Q: What are the target and the starting binder?

A: The target is a DNA-binding MarR family transcriptional regulator from Actinomycetes.

Target sequence: MSTVGSVRNLMTELTSDEIRLWRAWTSASEVSRRRIADDVGAATGLSASDFGVLSRLVHLGEGTLRQNELAASMDWHRSRLSHQLSRMEQRGQVSRSSAGGGMVVTITDAGRAAIDAARPVHAEAVRKHLSGLVPEGQFDAFVDALERIAEGA

Starting minibinder, 77 residues: MREFDIELKDDKGDPVWVTLDYNGKDAVLDKDVDEDKKDEKKKLFKEKFKDIEFTFEGDKPVFKSEEQLEKLLALVQ

Backbone model:
């Protein structure tokens, strides 16, 4: 019951260090994303999803991407992206057209103006709520750990 | 302004997506979406959140109390 029972329970449950890591990861990732999205939204009116679509169209596609490529880059099901694009198209931020048996998404002048205005706000929000909070000298190690987690390696 | 993407299911089990836009006081369902599909989306939304007390006034779910709104927001985060 005493020592042996306690050791066996720890072997089937998270250790105290693992609990500390899990809580810190869960909180930091949720809070940082929310605070960045709130800063961008308050200053620009763009949601995190709006920003994600527009930035990928500019950065990955030079203003145009096939809809399935955009969905893959966001790790979204195509039906979720289609819904998002319908909302953005209604606001005049993107347009869609058929080409080669699929849909192509193109950023509009209004969409480009919106993302251009939002980019410095987003960069400042990332610095304030994420990168600026990483202790000096630990940045590379922190990024490396996150990349390993994302890859599963 | 916060956006919440919500996956609903139609009668065949296929995904139907809506977005709830919340400005800190009021919520609006599918603010920037074609009218053609809003009645079905409202029905599916009401079915998914049948344990939350609200009615629709246009595109706005009007909650019986702030507690009911907070219950919904906790479920969609």
């Amino acid at each position: 019951m005493s020592t042996v029972g306690s050791v066996r329970n720890l072997m089937t449950e998270l250790t105290s260090d693992e609990i500390r890591l899990w809580r810190a990861w869960t909180s930091a990732s949720e809070v940082s994303r929310r605070r960045i999205a709130d800063d961008v939204g308050a200053a620009t009116g763009l949601s995190a999803s709006d920003f994600g679509v527009l930035s990928r169209l500019v950065h990955l596609g030079e203003g145009t991407l096939r809809q399935n490529e955009l969905a893959a880059s966001m790790d979204w099901h195509r039906s979720r992206l289609s819904h998002q694009l319908s909302r953005m198209e209604q606001r005049g931020q993107v347009s869609r057209s058929s080409a080669g048996g699929g849909m192509v998404v193109t950023i509009t002048d209004a969409g480009r103006a919106a993302i251009d205005a939002a980019r410095p706000v987003h960069a400042e929000a990332v610095r304030k709520h994420l990168s600026g909070l990483v202790p000096e000298g630990q940045f590379d190690a922190f990024v490396d750990a996150l990349e390993r987690i994302a890859e599963g390696a | 302004m916060r956006e919440f993407d919500i996956e609903l299911k139609d009668d065949k089990g296929d995904p139907v997506w809506v977005t709830l836009d919340y400005n800190g006081k009021d919520a609006v369902l599918d603010k920037d979406v074609d009218e053609d599909k809003k009645d079905e989306k409202k029905k599916l939304f009401k079915e998914k959140f049948k344990d939350i007390e609200f009615t629709f006034e246009g595109d706005k779910p009007v909650f019986k109390s702030e507690e009911q709104l907070e219950k919904l927001l906790a479920l969609v985060q």

Q: Where do they meet?

A: The site is mostly helical and includes the target's Ser79, Arg80, His83 and Arg87, with Ser47 in a loop. The binder's first strand offers Glu3 and Asp5, its second offers Trp17, Thr19 and Asp21, and a loop adds Asp32 and Val33. Every structure here, and every gain, loss or tie, is a computational estimate rather than a measurement.

Each step is compared with the template, the best design so far.

Q: What happens with leucine in place of the binder's Glu3 and glutamine in place of Val33?

A: Predicted affinity decreases, and the pair is dropped. Glu3 hydrogen-bonds to the target's Ser47 and forms a salt bridge with its Arg87, against which Val33 also rests. Leucine can make neither polar contact, but the variant has no reliable pose, and either replacement could be responsible.

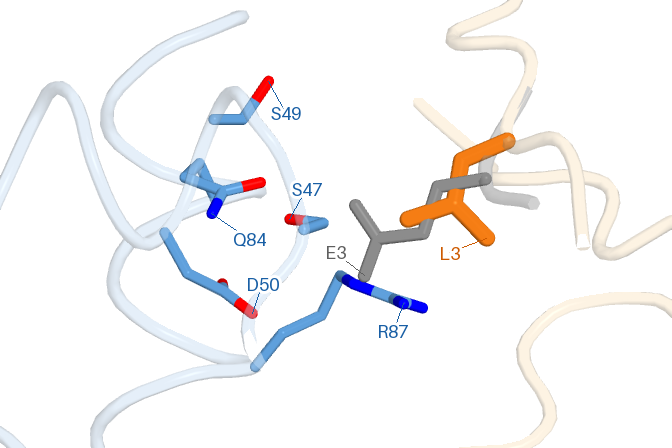
Leucine in place of Glu3 near the target's Ser47, Asp50 and Arg87, with the old side chain gray, the new one orange and target residues blue. In every panel, a dashed line is a polar contact in that particular model; some don't hold up in repeat predictions, and the text doesn't count them.

Q: And phenylalanine in place of the binder's Lys31?

A: Predicted affinity is essentially unchanged, so the template stays. The loop lysine only grazes the target's Arg87, and phenylalanine only grazes its His83. The binder's Asp30 takes over the Arg87 salt bridge from Asp32, and other gains and losses appear to cancel.

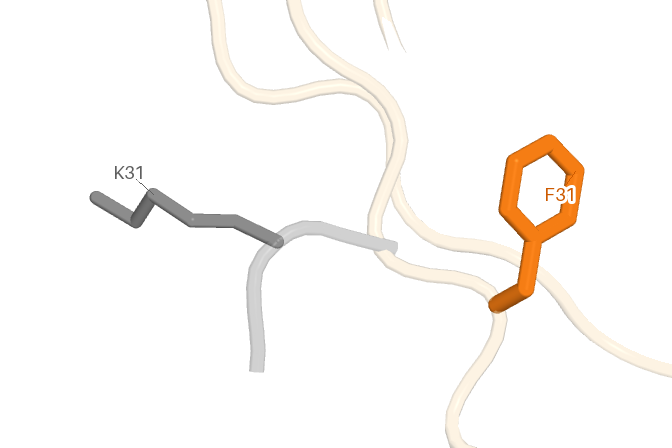
Phenylalanine in place of Lys31, with the old binder overlaid on the new pose.

Q: What about threonine in place of the binder's Asp5?

A: This design is predicted to bind more tightly and becomes the template. Aspartate forms a salt bridge with the target's Arg80, while threonine just brushes Arg80 and His83, so the contacts do not explain the gain. Threonine's branched side chain generally suits strands and may steady this one.

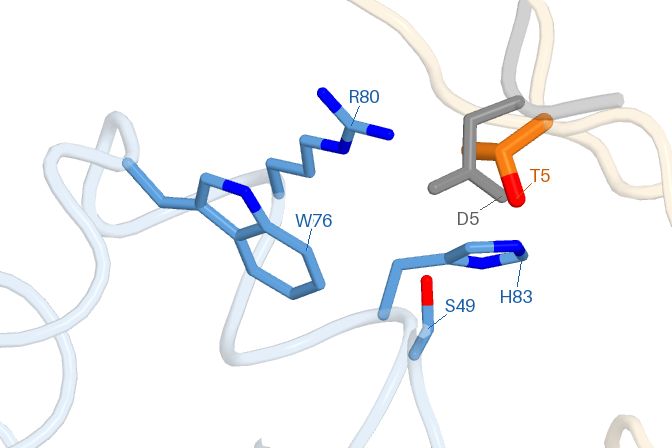
Threonine in place of Asp5, beside the target's Arg80 and His83.

Q: How does methionine in place of the binder's Trp17 fare?

A: It is computed to be strongly unfavorable and is discarded. Tryptophan lies against the target's Ser79, Arg80 and His83 and hydrogen-bonds to Ser79. Methionine has neither the broad ring nor its NH donor, which may be why no dependable pose emerges.

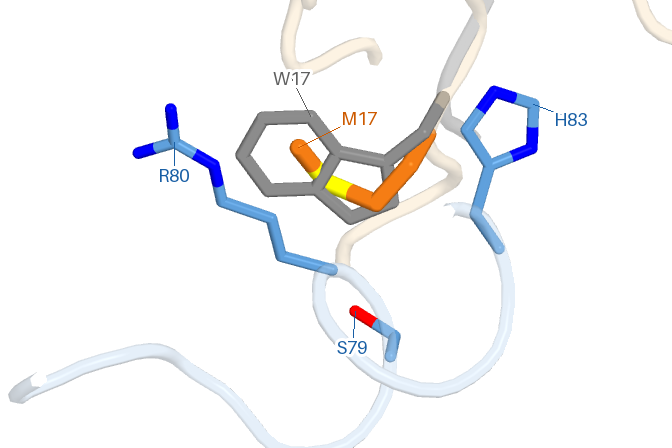
Methionine in place of Trp17, with the target's Ser79, Arg80 and His83.

Q: What does arginine in place of the binder's Glu3 do?

A: Predicted affinity decreases sharply, and Glu3 stays. The glutamate sits near the target's like-charged Asp50, but it also engages Ser47 and Arg87. Reversing the charge would set one arginine against another, probably outweighing any attraction to Asp50, though the variant cannot be placed with confidence.

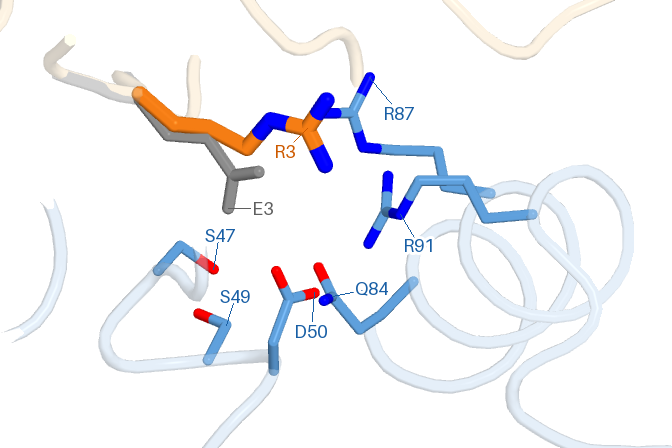
Arginine in place of Glu3, overlaid on the earlier pose near the target's Ser47, Asp50 and Arg87.

Q: Suppose the binder has valine in place of Leu29, phenylalanine in place of Lys31 and serine in place of Asp32?

A: Predicted affinity increases, and all three enter the template. Position 32 trades its contacts with the target's Arg87 and Arg91 for hydrogen bonds to Gln90, while Val29 and Phe31 make no lasting contact. The binder's Asp30 pairs with Arg87, and its Val33 settles against the target's His83 and Ser86. The loop seems better seated, but no single replacement can take the credit.

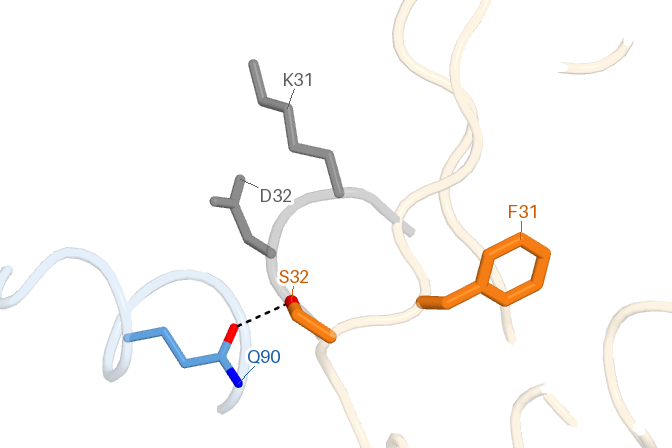
Serine in place of Asp32 and phenylalanine in place of Lys31, with the target's Gln90 and the old binder overlaid on the new pose.

Q: What follows from tyrosine in place of the binder's Phe4 and leucine in place of Glu66?

A: The pair is computed to be neutral and is not kept. Neither position, one in the first strand and one in the second helix, holds a contact with the target before or after. The binder's Arg2 comes to rest against the target's Arg34, to no evident benefit.

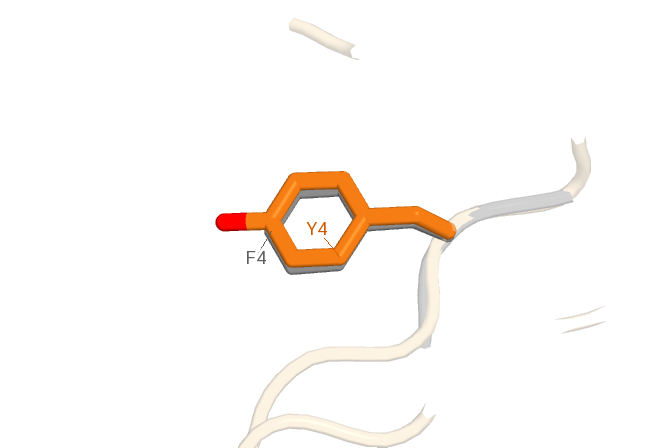
Tyrosine in place of Phe4, with no target residue close enough to draw.

Q: And leucine in place of the binder's Arg2?

A: The variant is predicted to bind more weakly, so arginine remains. Although near the target's like-charged Arg34, this first-strand arginine forms a salt bridge with its Asp38. Leucine engages neither, and the binder's Val33 loses touch with the target's His83. A hydrophobic side chain may suit this charged patch poorly.

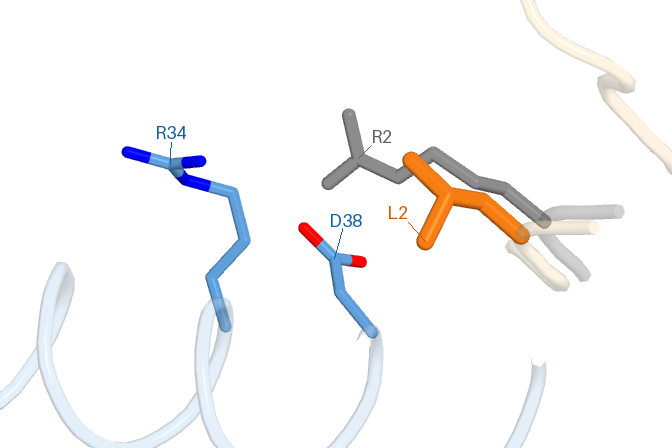
Leucine in place of Arg2, with the target's Arg34 and Asp38.

Q: What about aspartate in place of the binder's Glu57?

A: Predicted affinity holds level, and the template is unchanged. The replacement shortens a side chain in the fourth strand while keeping its charge, and neither version has a persistent contact with the target.

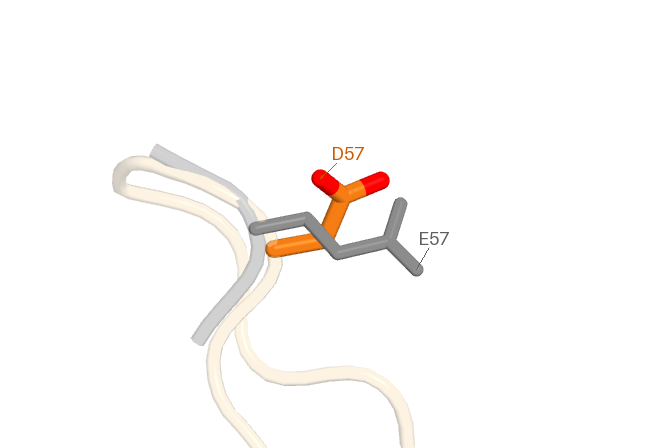
Aspartate in place of Glu57, with no target residue within drawing range.

Q: What if aspartate in place of Glu57 comes with proline in place of the binder's Asp36?

A: The combination is computed to be favorable and becomes the template. Neither position engages the target directly. The binder's Asp34 now packs against and hydrogen-bonds to the target's His83, and Arg2 rests on the target's Arg34, while the Ser32 bonds to Gln90 and the Val33 contact with His83 disappear. Since Asp57 alone is neutral, proline is the likelier cause, perhaps by stiffening the loop, though it is never tried alone.

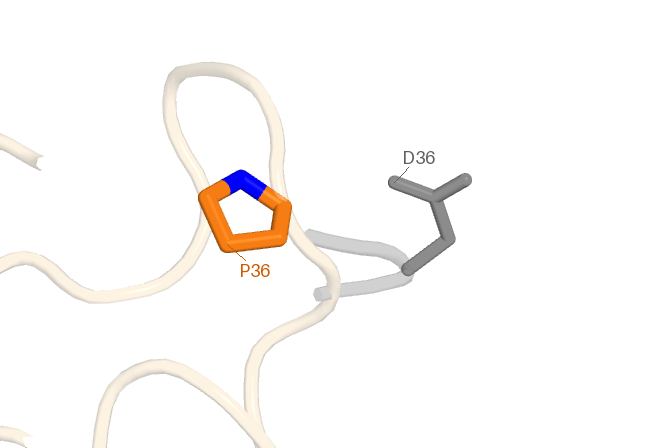
Proline in place of Asp36, with the old binder overlaid on the new pose.

Q: How does the binder do with isoleucine in place of Arg2, alanine in place of Val18 and glycine in place of Val33?

A: It is predicted to bind far more weakly, and none is kept. Isoleucine loses the salt bridge to the target's Asp38, while alanine, like valine, only skims its His83. Glycine swaps packing against the target's Ser86 and Arg87 for a backbone hydrogen bond to Ser86. The pose shifts, breaking the hydrogen bonds from the binder's Trp17 to Ser79 and Asp34 to His83, and new contacts elsewhere apparently fail to compensate.

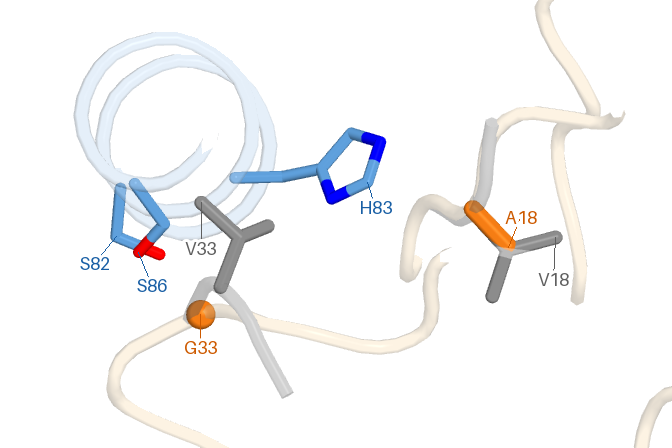
Glycine in place of Val33 and alanine in place of Val18, near the target's His83 and Ser86, with the old binder overlaid on the new pose.

Q: And glutamate in place of the binder's Asp30?

A: Predicted affinity decreases steeply, so Asp30 stays. This third-strand position keeps its salt bridge to the target's Arg87, but the binder's Val33 lifts off that arginine and its Asp34 leaves the target's His83. The extra methylene seems to preserve the charge pair at the expense of the neighboring loop's fit.

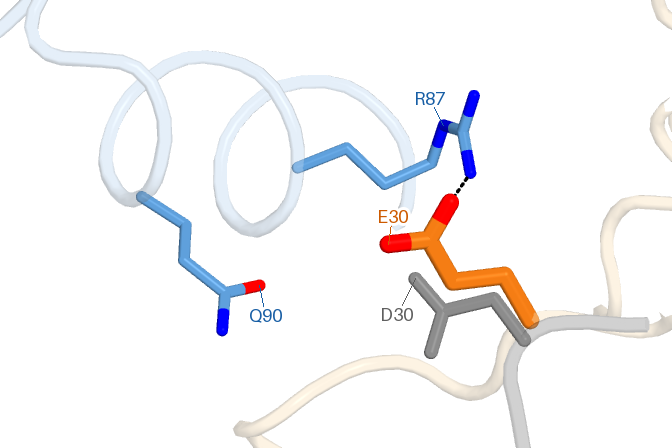
Glutamate in place of Asp30, beside the target's Arg87 and Gln90.

Q: What comes of phenylalanine in place of the binder's Trp17, leucine in place of Asp21 and glutamine in place of Asp30?

A: The set is computed to be highly unfavorable and is rejected. Phenylalanine cannot donate tryptophan's hydrogen bond to the target's Ser79, and the other replacements remove two charged partners of its Arg87. No trustworthy pose results, and the effects cannot be separated.

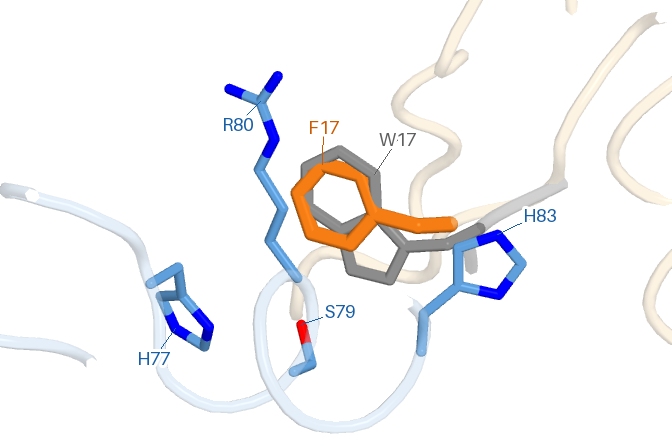
Phenylalanine in place of Trp17, with the target's Ser79, Arg80 and His83.

Q: What about aspartate in place of the binder's Glu3, leucine in place of Pro15 and leucine in place of Thr19?

A: Predicted affinity decreases greatly, leaving the template as it is. Aspartate has less reach toward the target's Arg87, and Leu19 lacks the hydroxyl with which threonine can bond to its His83. Pro15, in the second strand, only brushes the target's His77 and Ser79. With the pose uncertain, these are only candidate causes.

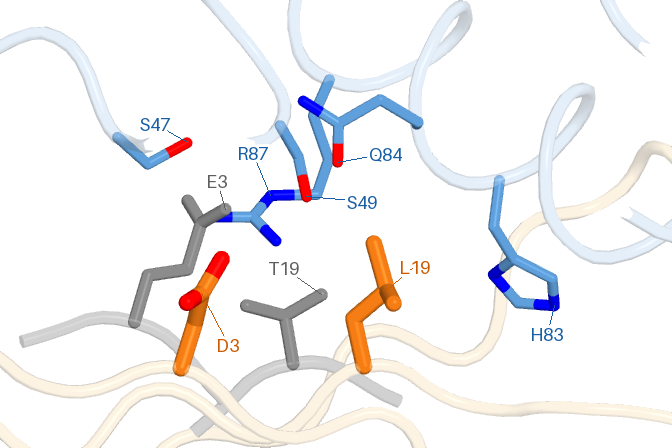
Aspartate in place of Glu3 and leucine in place of Thr19, near the target's Ser47, His83 and Arg87.

Q: And aspartate in place of the binder's Glu3 with tyrosine in place of Asp21?

A: This variant is predicted to bind much more weakly and is set aside. Asp3 hydrogen-bonds to the target's Ser47 and Ser49 but no longer pairs with its Arg87. Tyr21 lies against that arginine and hydrogen-bonds to it, yet carries no charge. The new contacts seem a poor exchange for two salt bridges.

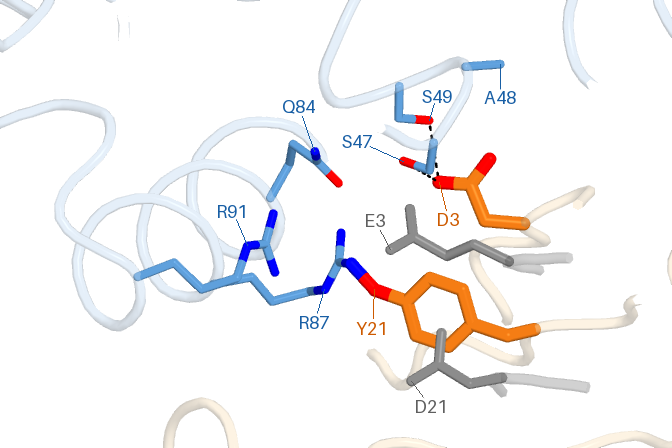
Aspartate in place of Glu3 and tyrosine in place of Asp21, with the target's Ser47, Ser49 and Arg87.

Q: What if the binder has glutamine in place of Glu3, glutamine in place of Asp30 and asparagine in place of Asp34?

A: Predicted affinity decreases substantially, and the acids are retained. In the template, the first two pair with the target's Arg87 and the third bonds to its His83. Amides can still form hydrogen bonds, so the lost negative charge is a plausible cause, but there is no convincing pose to confirm it.

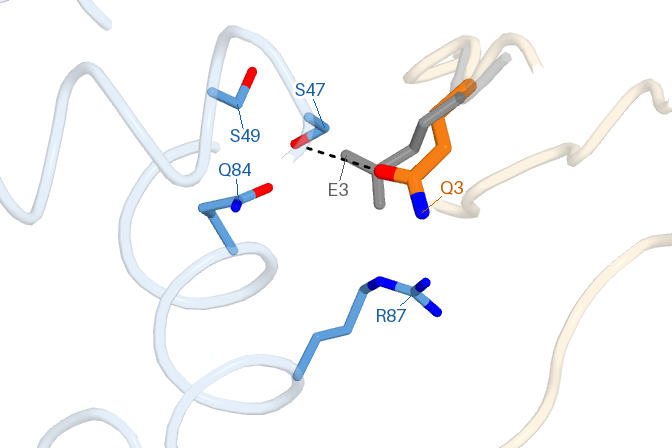
Glutamine in place of Glu3, near the target's Ser47 and Arg87.

Q: How about leucine in place of the binder's Arg2 with arginine in place of Glu3?

A: Together they are computed to be very unfavorable and are not adopted. They remove the acid and base that form the first strand's salt bridges to the target's Arg87 and Asp38, and the pose becomes unreliable. This agrees with each replacement's result on an earlier template.

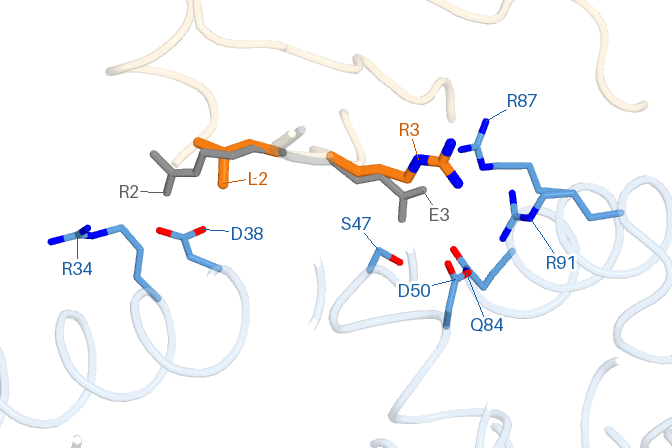
Arginine in place of Glu3 and leucine in place of Arg2, overlaid on the earlier pose with the target's Arg34, Asp38 and Arg87.

Q: And glutamine in place of the binder's Arg2?

A: Predicted affinity is about the same, so the template keeps arginine. Glutamine only grazes the target's Asp38, giving up the salt bridge but also the like-charge encounter with its Arg34. Given leucine's result, polarity may matter more here than charge.

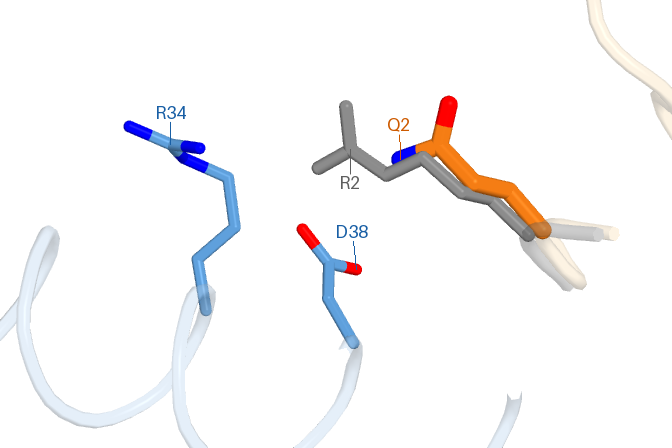
Glutamine in place of Arg2, with the target's Arg34 and Asp38.

Q: What happens with glutamine in place of the binder's Val18, serine in place of Thr19 and arginine in place of Lys41?

A: The design is predicted to bind far more weakly and is dropped. Position 18 and the first helix's position 41 still just skim the target's His83. Ser19 keeps threonine's contacts and adds hydrogen bonds to His83 and Arg87, but the binder's Asp30 loses its Arg87 salt bridge. That loss may contribute, as may removing two branched, strand-favoring residues.

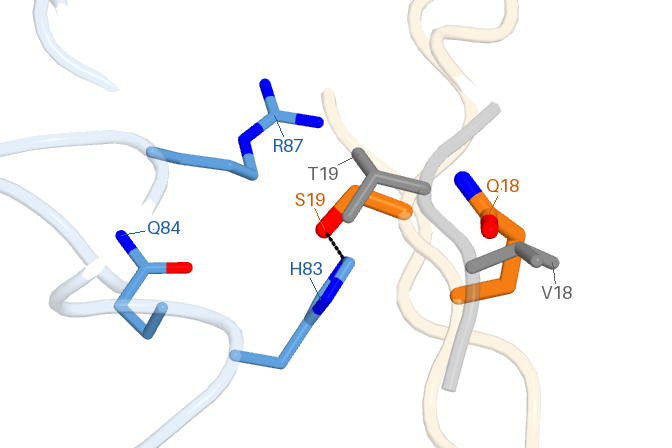
Serine in place of Thr19 and glutamine in place of Val18, near the target's His83 and Arg87.

Q: Which design comes out best overall?

A: The template carrying Thr5, Val29, Phe31, Ser32, Pro36 and Asp57. It is predicted to bind far more tightly than the start, with a confidently modelled interface.

Its sequence: MREFTIELKDDKGDPVWVTLDYNGKDAVVDFSVDEPKKDEKKKLFKEKFKDIEFTFDGDKPVFKSEEQLEKLLALVQ

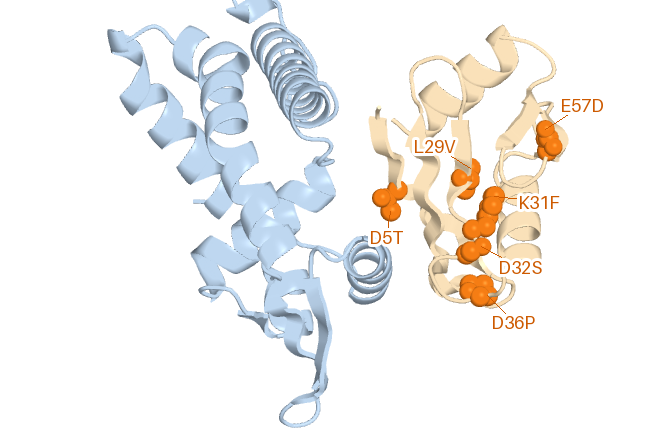
The final complex, with the target pale blue, the binder pale orange and side chains that differ from the start as orange spheres.

Q: What does this target want from a binder?

A: The predictions favor acids around the target's Arg87, supplied by the binder's Glu3, Asp21 and Asp30. Length counts as well as charge, most clearly at position 30. They also favor tryptophan at 17, covering the target's Ser79, Arg80 and His83, threonine at 5 against Arg80, and a polar residue at 2 facing Asp38.

The binder's Thr19 and Asp34 hydrogen-bond to the target's His83, and its Val33 packs against Ser86 and Arg87, although none is varied alone. The loop containing Val33 and Asp34 appears to benefit from nearby replacements that need not touch the target.

The predictions argue against reversing the charge at 3, lengthening Asp30, giving up the ring at 17 or putting leucine at 2. Combinations that strip acids from around the target's Arg87 also fare poorly, even when they add hydrogen bonds.